# Fitting a minibinder to a Gfo/Idh/MocA family oxidoreductase

A greasy protein surface offers a binder plenty to bury but few clues about orientation, because nonpolar contacts are far less directional than hydrogen bonds. That is the problem on this Gfo/Idh/MocA family oxidoreductase from Alphaproteobacteria, where aromatic and aliphatic side chains lie beside a helix bearing both positive and negative charges.

The target sequence is: MGRRRIAMNDQTLSAAVIGCGYWGKNLVRKFHELGALAAISDPDAGVRQRMTQDYGVPAREVDDILSDPAIDAVVIAAPAELHHELAIKSFAAGKHVYVEKPIALTLEDANAMHEASIRAGKILMVGHLLQYHPVFLKLKELVRNGELGKL

The starting 72-residue minibinder is: MEFEPTIYRLDDGGVLLVYRVRVGGREYVYIFRLKAKNEKQLRQVIKFAELFVKVPVELEEEEEEEEEEEEE

Computed backbone of the complex, before any changes:
């Protein structure tokens, strides 16, 4: 009973990785190991060929990934200047978003991404940013005071 | 054993999911704020949150193993 490698119910978790460069390769491998990799996207033909060969998943265009209802989540490891645009498009397409650090290049863009996630009812995960900050006690206090009910 | 969040109900009817995970000597806190239409949708979203948390945790575990091997 302790074997949980693939969903044993109908709920297969399915993600596509956008950006398969130096950092993105680790995410492709990890999502594949967890049984959740459905596709990859990268502008470099050599990268696409290597990723599809190594992991047995198709290389697809971003818009094709976003329009596919079978893909539940998007993992954004493209250059940071693309994070905001790709995340907003992904939330608009009804996808959960995992984005590598930094979340965005400006505070304004980061706030817009958080607002989009809430509006879409989808999660926004930043690779290591919030997880590494030892301010969880202050955030927990804000929850008790109702501060997070605003945003 | 799977990751289990602490779930907080917010004043606006939303939900806050808090995962506390220890890897090596460090504690990581992952926080997700969301609204779900019903309990079924919430359970589905929690599965994605769990997947998302496992990724950096496993990558961090790999980095710590590599560092130990290099010191040998």
């Amino acid at each position: 009973m302790g074997r949980r490698r693939i969903a044993m119910n109908d709920q297969t978790l399915s993600a596509a990785v956008i950006g398969c460069g130096y950092w993105g390769k680790n995410l492709v491998r990890k999502f594949h190991e967890l049984g959740a990799l459905a596709a990859i996207s990268d502008p470099d033909a050599g990268v696409r060929q290597r990723m599809t060969q190594d992991y047995g998943v198709p290389a697809r265009e971003v818009d094709d990934i976003l329009s596919d209802p079978a893909i539940d989540a998007v993992v954004i490891a493209a250059p940071a200047e693309l994070h905001h645009e790709l995340a907003i498009k992904s939330f608009a397409a009804g996808k959960h978003v995992y984005v590598e650090k930094p979340i965005a290049l400006t505070l304004e863009d980061a706030n817009a991404m958080h607002e989009a996630s809430i509006r879409a009812g989808k999660i926004l995960m930043v690779g290591h940013l919030l997880q590494y900050h030892p301010v969880f006690l202050k955030l927990k206090e804000l929850v008790r005071n109702g501060e997070l009910g605003k945003l | 054993m799977e990751f289990e969040p602490t779930i907080y109900r917010l004043d606006d009817g939303g939900v806050l999911l808090v995962y506390r995970v220890r890897v090596g000597g460090r504690e990581y806190v992952y926080i997700f704020r969301l609204k779900a239409k019903n309990e079924k949708q919430l359970r589905q979203v929690i599965k994605f949150a769990e997947l998302f948390v496992k990724v950096p945790v496993e990558l961090e575990e790999e980095e710590e193993e590599e560092e130990e091997e290099e010191e040998e």

All structures and outcomes here are computed, with each mutation's effect inferred from a predicted interface and never measured.

The binder initially uses its third strand and its helix. On the strand, F32 lies against target I123, L124 and M125. On the helix, F48, L51, F52 and V55 cover a patch including target L13, F31, H96 and Y98, while E58 and E62 form salt bridges nearby. Each variant is compared with the template, meaning the best design so far.

## Y28H+F52L

With Y28H+F52L, predicted binding is essentially unchanged, and the starting design remains the template. On the third strand, binder Y28 only grazes target Q131, whereas histidine rests against L129. In the helix, leucine keeps F52's contacts with target F31, Y98 and I123 but gives up A73, H96, V97 and M125. A smaller hydrophobe may suffice here, although the histidine could be masking a loss.

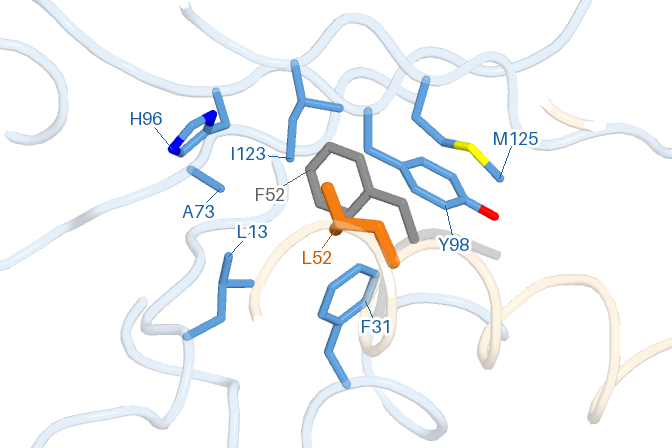
F52L is shown with the old side chain in gray, the new one in orange, and target residues, including F31, Y98 and I123, in blue. Throughout, dashed lines are the polar contacts of just the one model drawn; the text goes by what most predictions agree on, which may be fewer bonds.

## Y8E+F48G

The predicted effect of Y8E+F48G is weaker binding. On the first strand, binder Y8 has no consistent partner, while glutamate forms salt bridges with target K140 and R144. In the helix, F48 covers target L13, D72 and H96, but glycine only brushes L13 and H96. Removing the ring probably leaves nonpolar surface uncovered, and glycine can also loosen a helix, though this pair does not separate the mutations' effects.

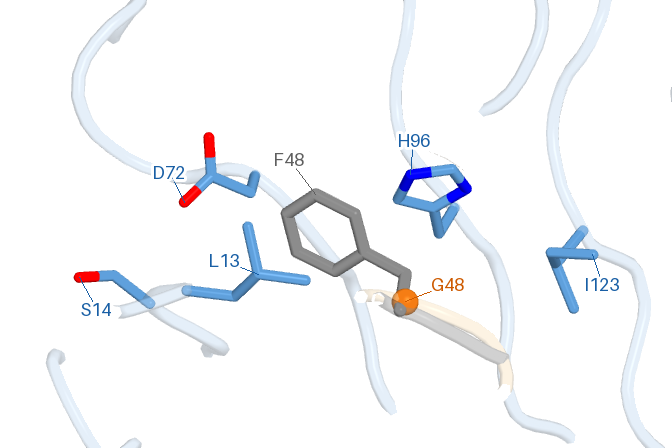
F48G is shown near target L13, D72 and H96.

## Y28F+V29F

The Y28F+V29F variant is expected to bind about as tightly as the template, so it is not kept. Without its hydroxyl, the ring at binder position 28 goes from skimming target Q131 to lying against L129, L130 and Q131. Its strand neighbor at 29 meets target F136 as either valine or phenylalanine. A longer list of contacts need not mean a better prediction.

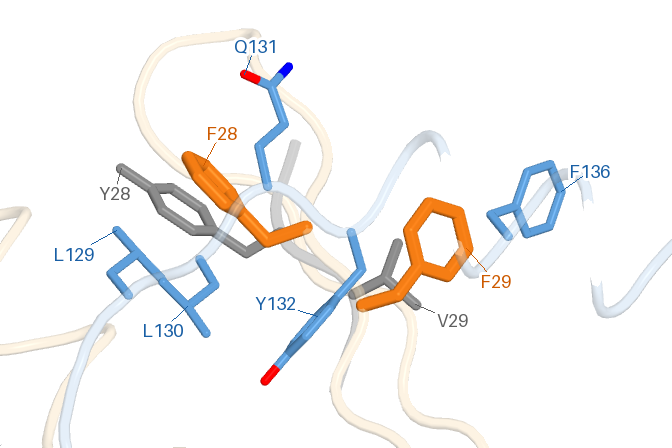
Y28F+V29F is shown with target L129, L130, Q131 and F136.

## F32Y+F48L

For F32Y+F48L, modelled binding is weaker than the template's. Tyrosine at binder position 32 retains target I123 and M125 but loses L124. Leucine at 48 keeps L13 and H96 and exchanges D72 for A73. A hydroxyl may be awkward on this nonpolar stretch, or leucine may cover less than a ring does; either could account for the decline.

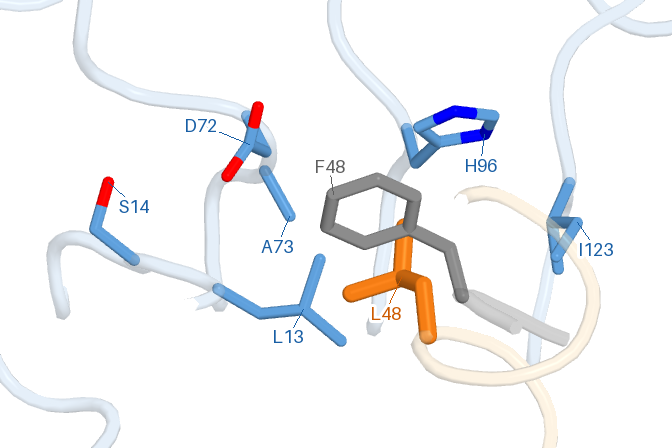
F48L is shown with target L13, D72, A73 and H96.

## D12L

If D12L is introduced, the prediction barely moves and the template stays. This binder loop position makes no lasting contact with the target as aspartate or leucine. Binder P56 picks up target H128 elsewhere, to no evident benefit.

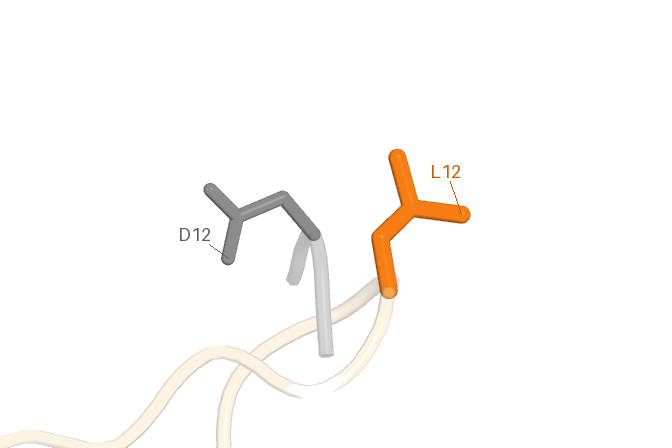
D12L is shown with the old binder laid onto the new pose and no target residue near enough to draw.

## L34V

L34V improves predicted binding and becomes the template. Near the end of the third strand, leucine hardly reaches target I123, but valine settles against it. Next door, binder K35 now contacts target G121 and forms a backbone-to-backbone hydrogen bond with it. Valine branches close to the backbone and favors extended strands, so it plausibly helps the two chains line up.

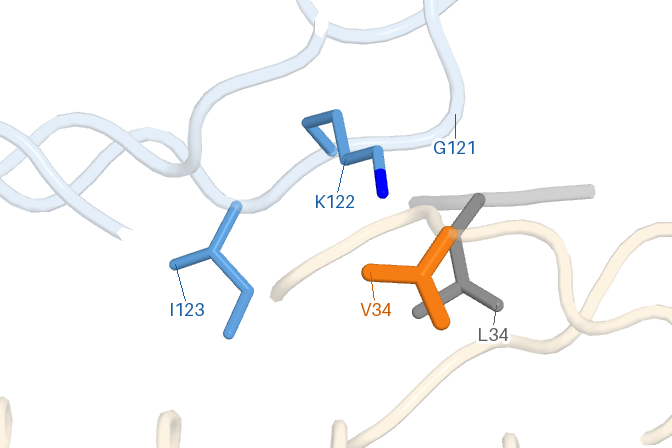
L34V is shown beside target G121, K122 and I123.

## R26K+F32M

The R26K+F32M variant is predicted to bind far less tightly than the template. Binder position 26, on the third strand, has no regular target partner before or after. Methionine at 32 holds target I123 and M125 but lets go of L124, the binder moves, and K35 loses its bond to G121. A flexible chain may position the strand less well than a rigid ring, though R26K cannot be excluded.

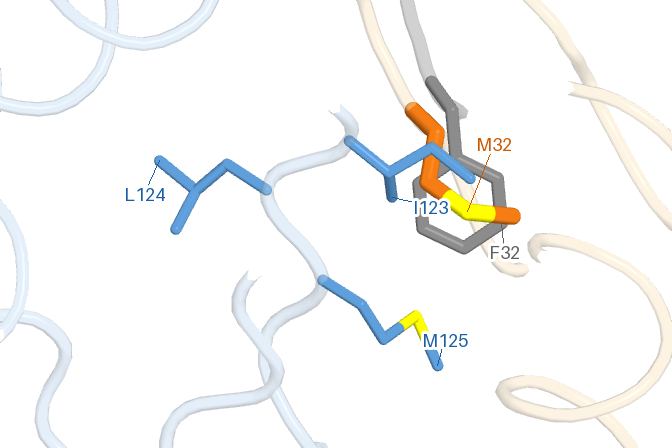
F32M is shown against target I123, L124 and M125.

## L10I+E62R

Computed binding falls with L10I+E62R. Neither residue at binder position 10, on the first strand, engages the target consistently. In the helix, E62 forms salt bridges with target R29 and K30 while sitting near the like-charged E33. Arginine reverses this, pairing with E33 but facing R29 and K30. The locally positive surface seems to suit an acid better, although L10I may contribute.

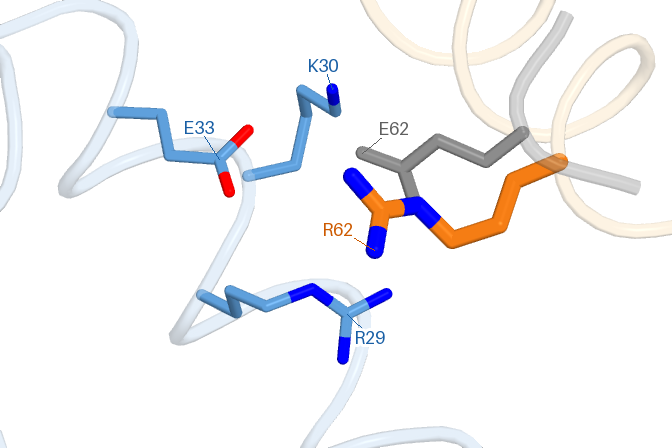
E62R is shown with target R29, K30 and E33.

## A49G+E70A

With A49G+E70A, binding is predicted to improve, and both mutations join L34V in the template. Binder position 49, in the helix, only grazes target I123 as alanine or glycine, and position 70, near the helix end, has no persistent contact either way. Elsewhere, binder P56 and E60 gain contact with target L129, while L16 leaves target L139. The helix may seat a little differently, but the local contacts do not explain the gain, and neither mutation can claim it alone.

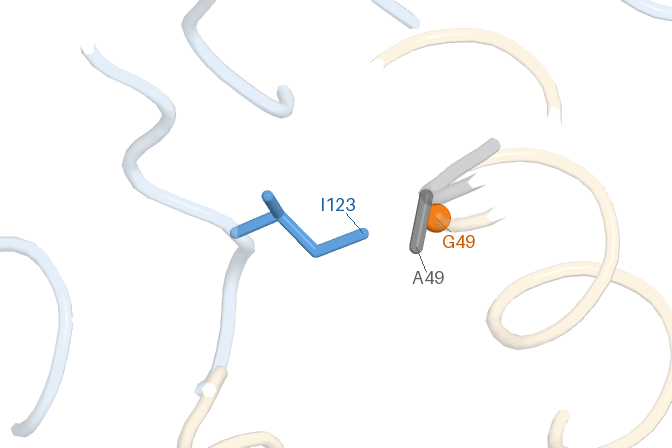
A49G is shown next to target I123.

## L59W

The predicted effect of L59W is a large reduction in binding. In the binder helix, L59 nestles against target W23 and K30, whereas tryptophan meets N26 instead. The binder is displaced, K35 loses G121, and E58 no longer rests against target K30. The bulky indole apparently cannot fit where leucine does.

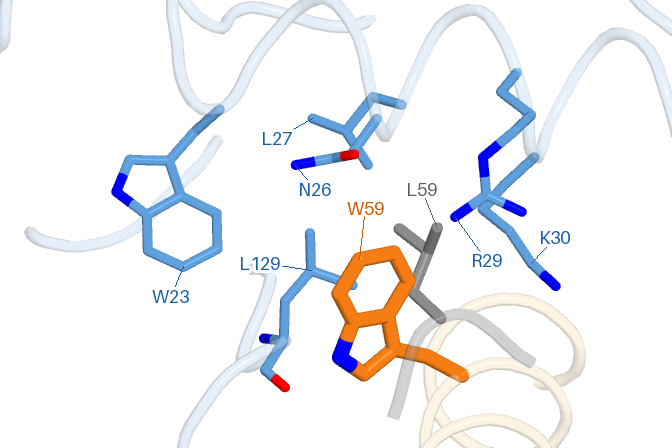
L59W is shown among target W23, N26 and K30.

## E60I

The E60I variant is expected to bind less tightly than the template. Both side chains at this helix position touch target L129, so the local contacts offer no clear reason. Farther away, binder K35 trades target G121 and its hydrogen bond for I118. Isoleucine is less comfortable in helices than glutamate and may disturb the overall fit.

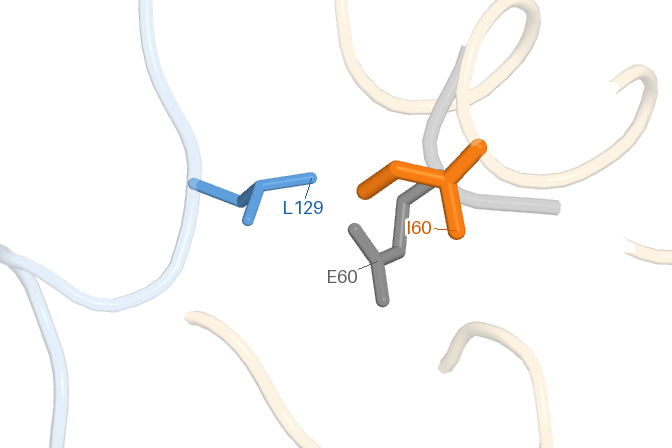
E60I is shown beside target L129.

## P5V

For P5V, modelled binding is much weaker. Neither residue at this binder loop position holds a target contact, yet the binder changes position, Y28 leaves target L129, and K35 slips from G121 to I118. Proline restricts its own backbone, so it may support the interface indirectly by shaping the fold.

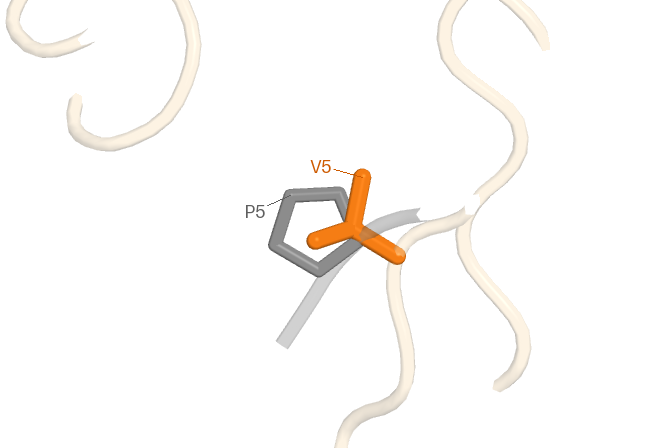
P5V is shown with no target residue close enough to draw.

## F32Y+L51V

If F32Y+L51V is introduced, predicted binding drops sharply. This time tyrosine at binder position 32 keeps target I123, L124 and M125. In the helix, L51 spans target L13, F31, L34 and A36, but the shorter valine reaches only L13 and F31. Lost coverage is a plausible cause, though F32Y appears in both this and an earlier weakened variant and may share responsibility.

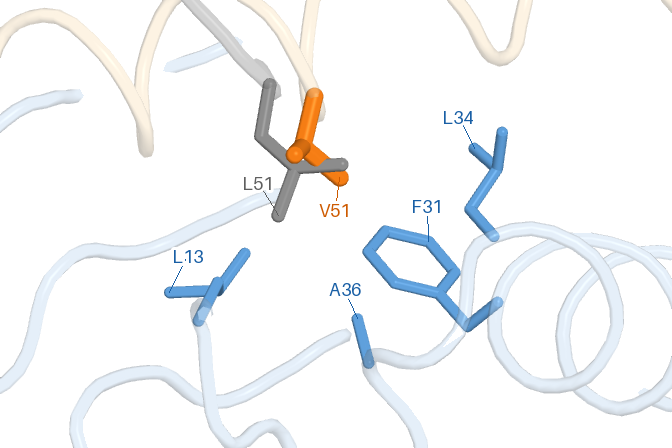
L51V is shown with target L13, F31, L34 and A36.

## Y8E

Y8E alone has a neutral predicted effect and is not carried forward. Glutamate forms a salt bridge with target R144 where binder Y8 had no stable partner, perhaps gaining little because water competes for both charges. This points to F48G as the likely liability in Y8E+F48G, with the caveat that the template has since changed.

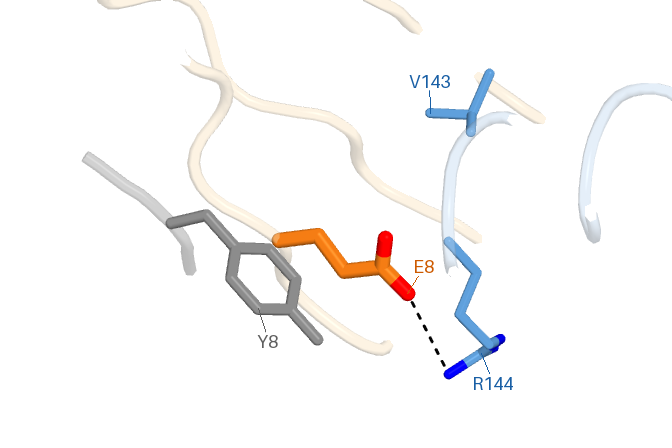
Y8E is shown near target V143 and R144.

## K35I+V55A

The K35I+V55A variant is predicted to bind far more weakly. In the loop after the third strand, isoleucine contacts target I118 and lacks K35's backbone bond to G121. In the helix, V55 meets target K30, F31 and Y98, while alanine retains only F31, and binder P56 loses target M125. Both the strand's alignment and the helix's packing may suffer, in unknown proportions.

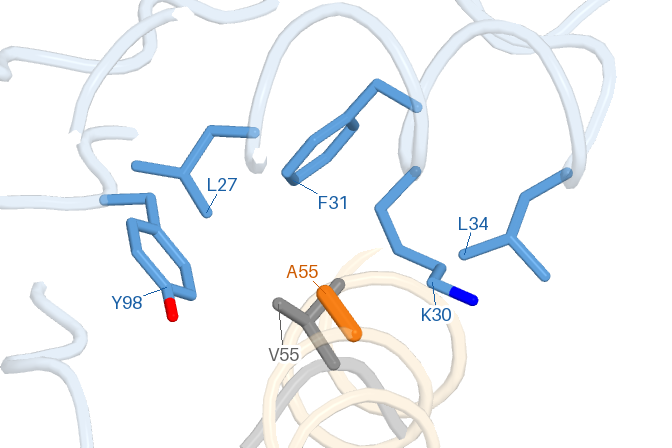
V55A is shown with target K30, F31 and Y98.

## F32W

With F32W, computed binding is weaker than the template's. Tryptophan preserves binder F32's contacts with target I123, L124 and M125, and even adds a hydrogen bond to the L124 backbone. The contacts therefore do not explain the loss, although the larger ring may fit less comfortably.

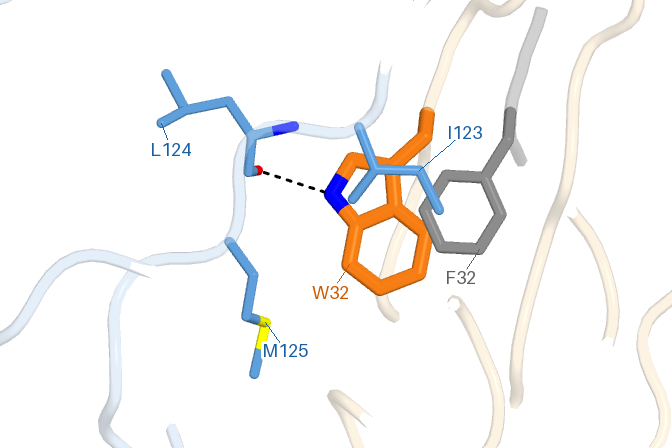
F32W is shown against target I123, L124 and M125.

## What this target wants from a binder

The best design carries L34V+A49G+E70A. Its modelled interface is confident, and its predicted binding is far better than the starting design's.

Its sequence is: MEFEPTIYRLDDGGVLLVYRVRVGGREYVYIFRVKAKNEKQLRQVIKFGELFVKVPVELEEEEEEEEEEAEE

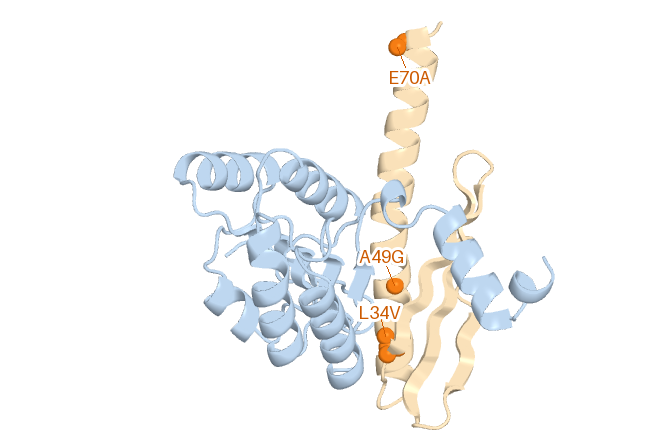
The final complex is shown with the target in pale blue, the binder in pale orange, and the L34V, A49G and E70A side chains as orange spheres.

Along the binder's strand, the predictions favor phenylalanine at 32 against target I123 to M125 and valine at 34 against I123. They also favor keeping the backbone bond from binder K35 to target G121, since every variant that loses it fares worse.

Along the helix, they favor nonpolar side chains of the right size: F48 over target L13 and H96, L51 reaching L34 and A36, V55 against F31 and Y98, and L59 beside W23. Binder F52 makes broad contact, though leucine is tolerated there alongside Y28H. Glutamate at 62 appears to suit target R29 and K30. The evidence for positions 48, 51, 52, 55 and 62 comes from paired mutations, as does the benefit of G49 with A70, so those preferences are tentative.

The predictions argue against tryptophan at binder positions 32 or 59, isoleucine at 60, valine in place of P5, and probably smaller residues at 48, 51 or 55. Extra peripheral contacts bring little predicted gain, so preserving the joint fit of strand and helix comes first.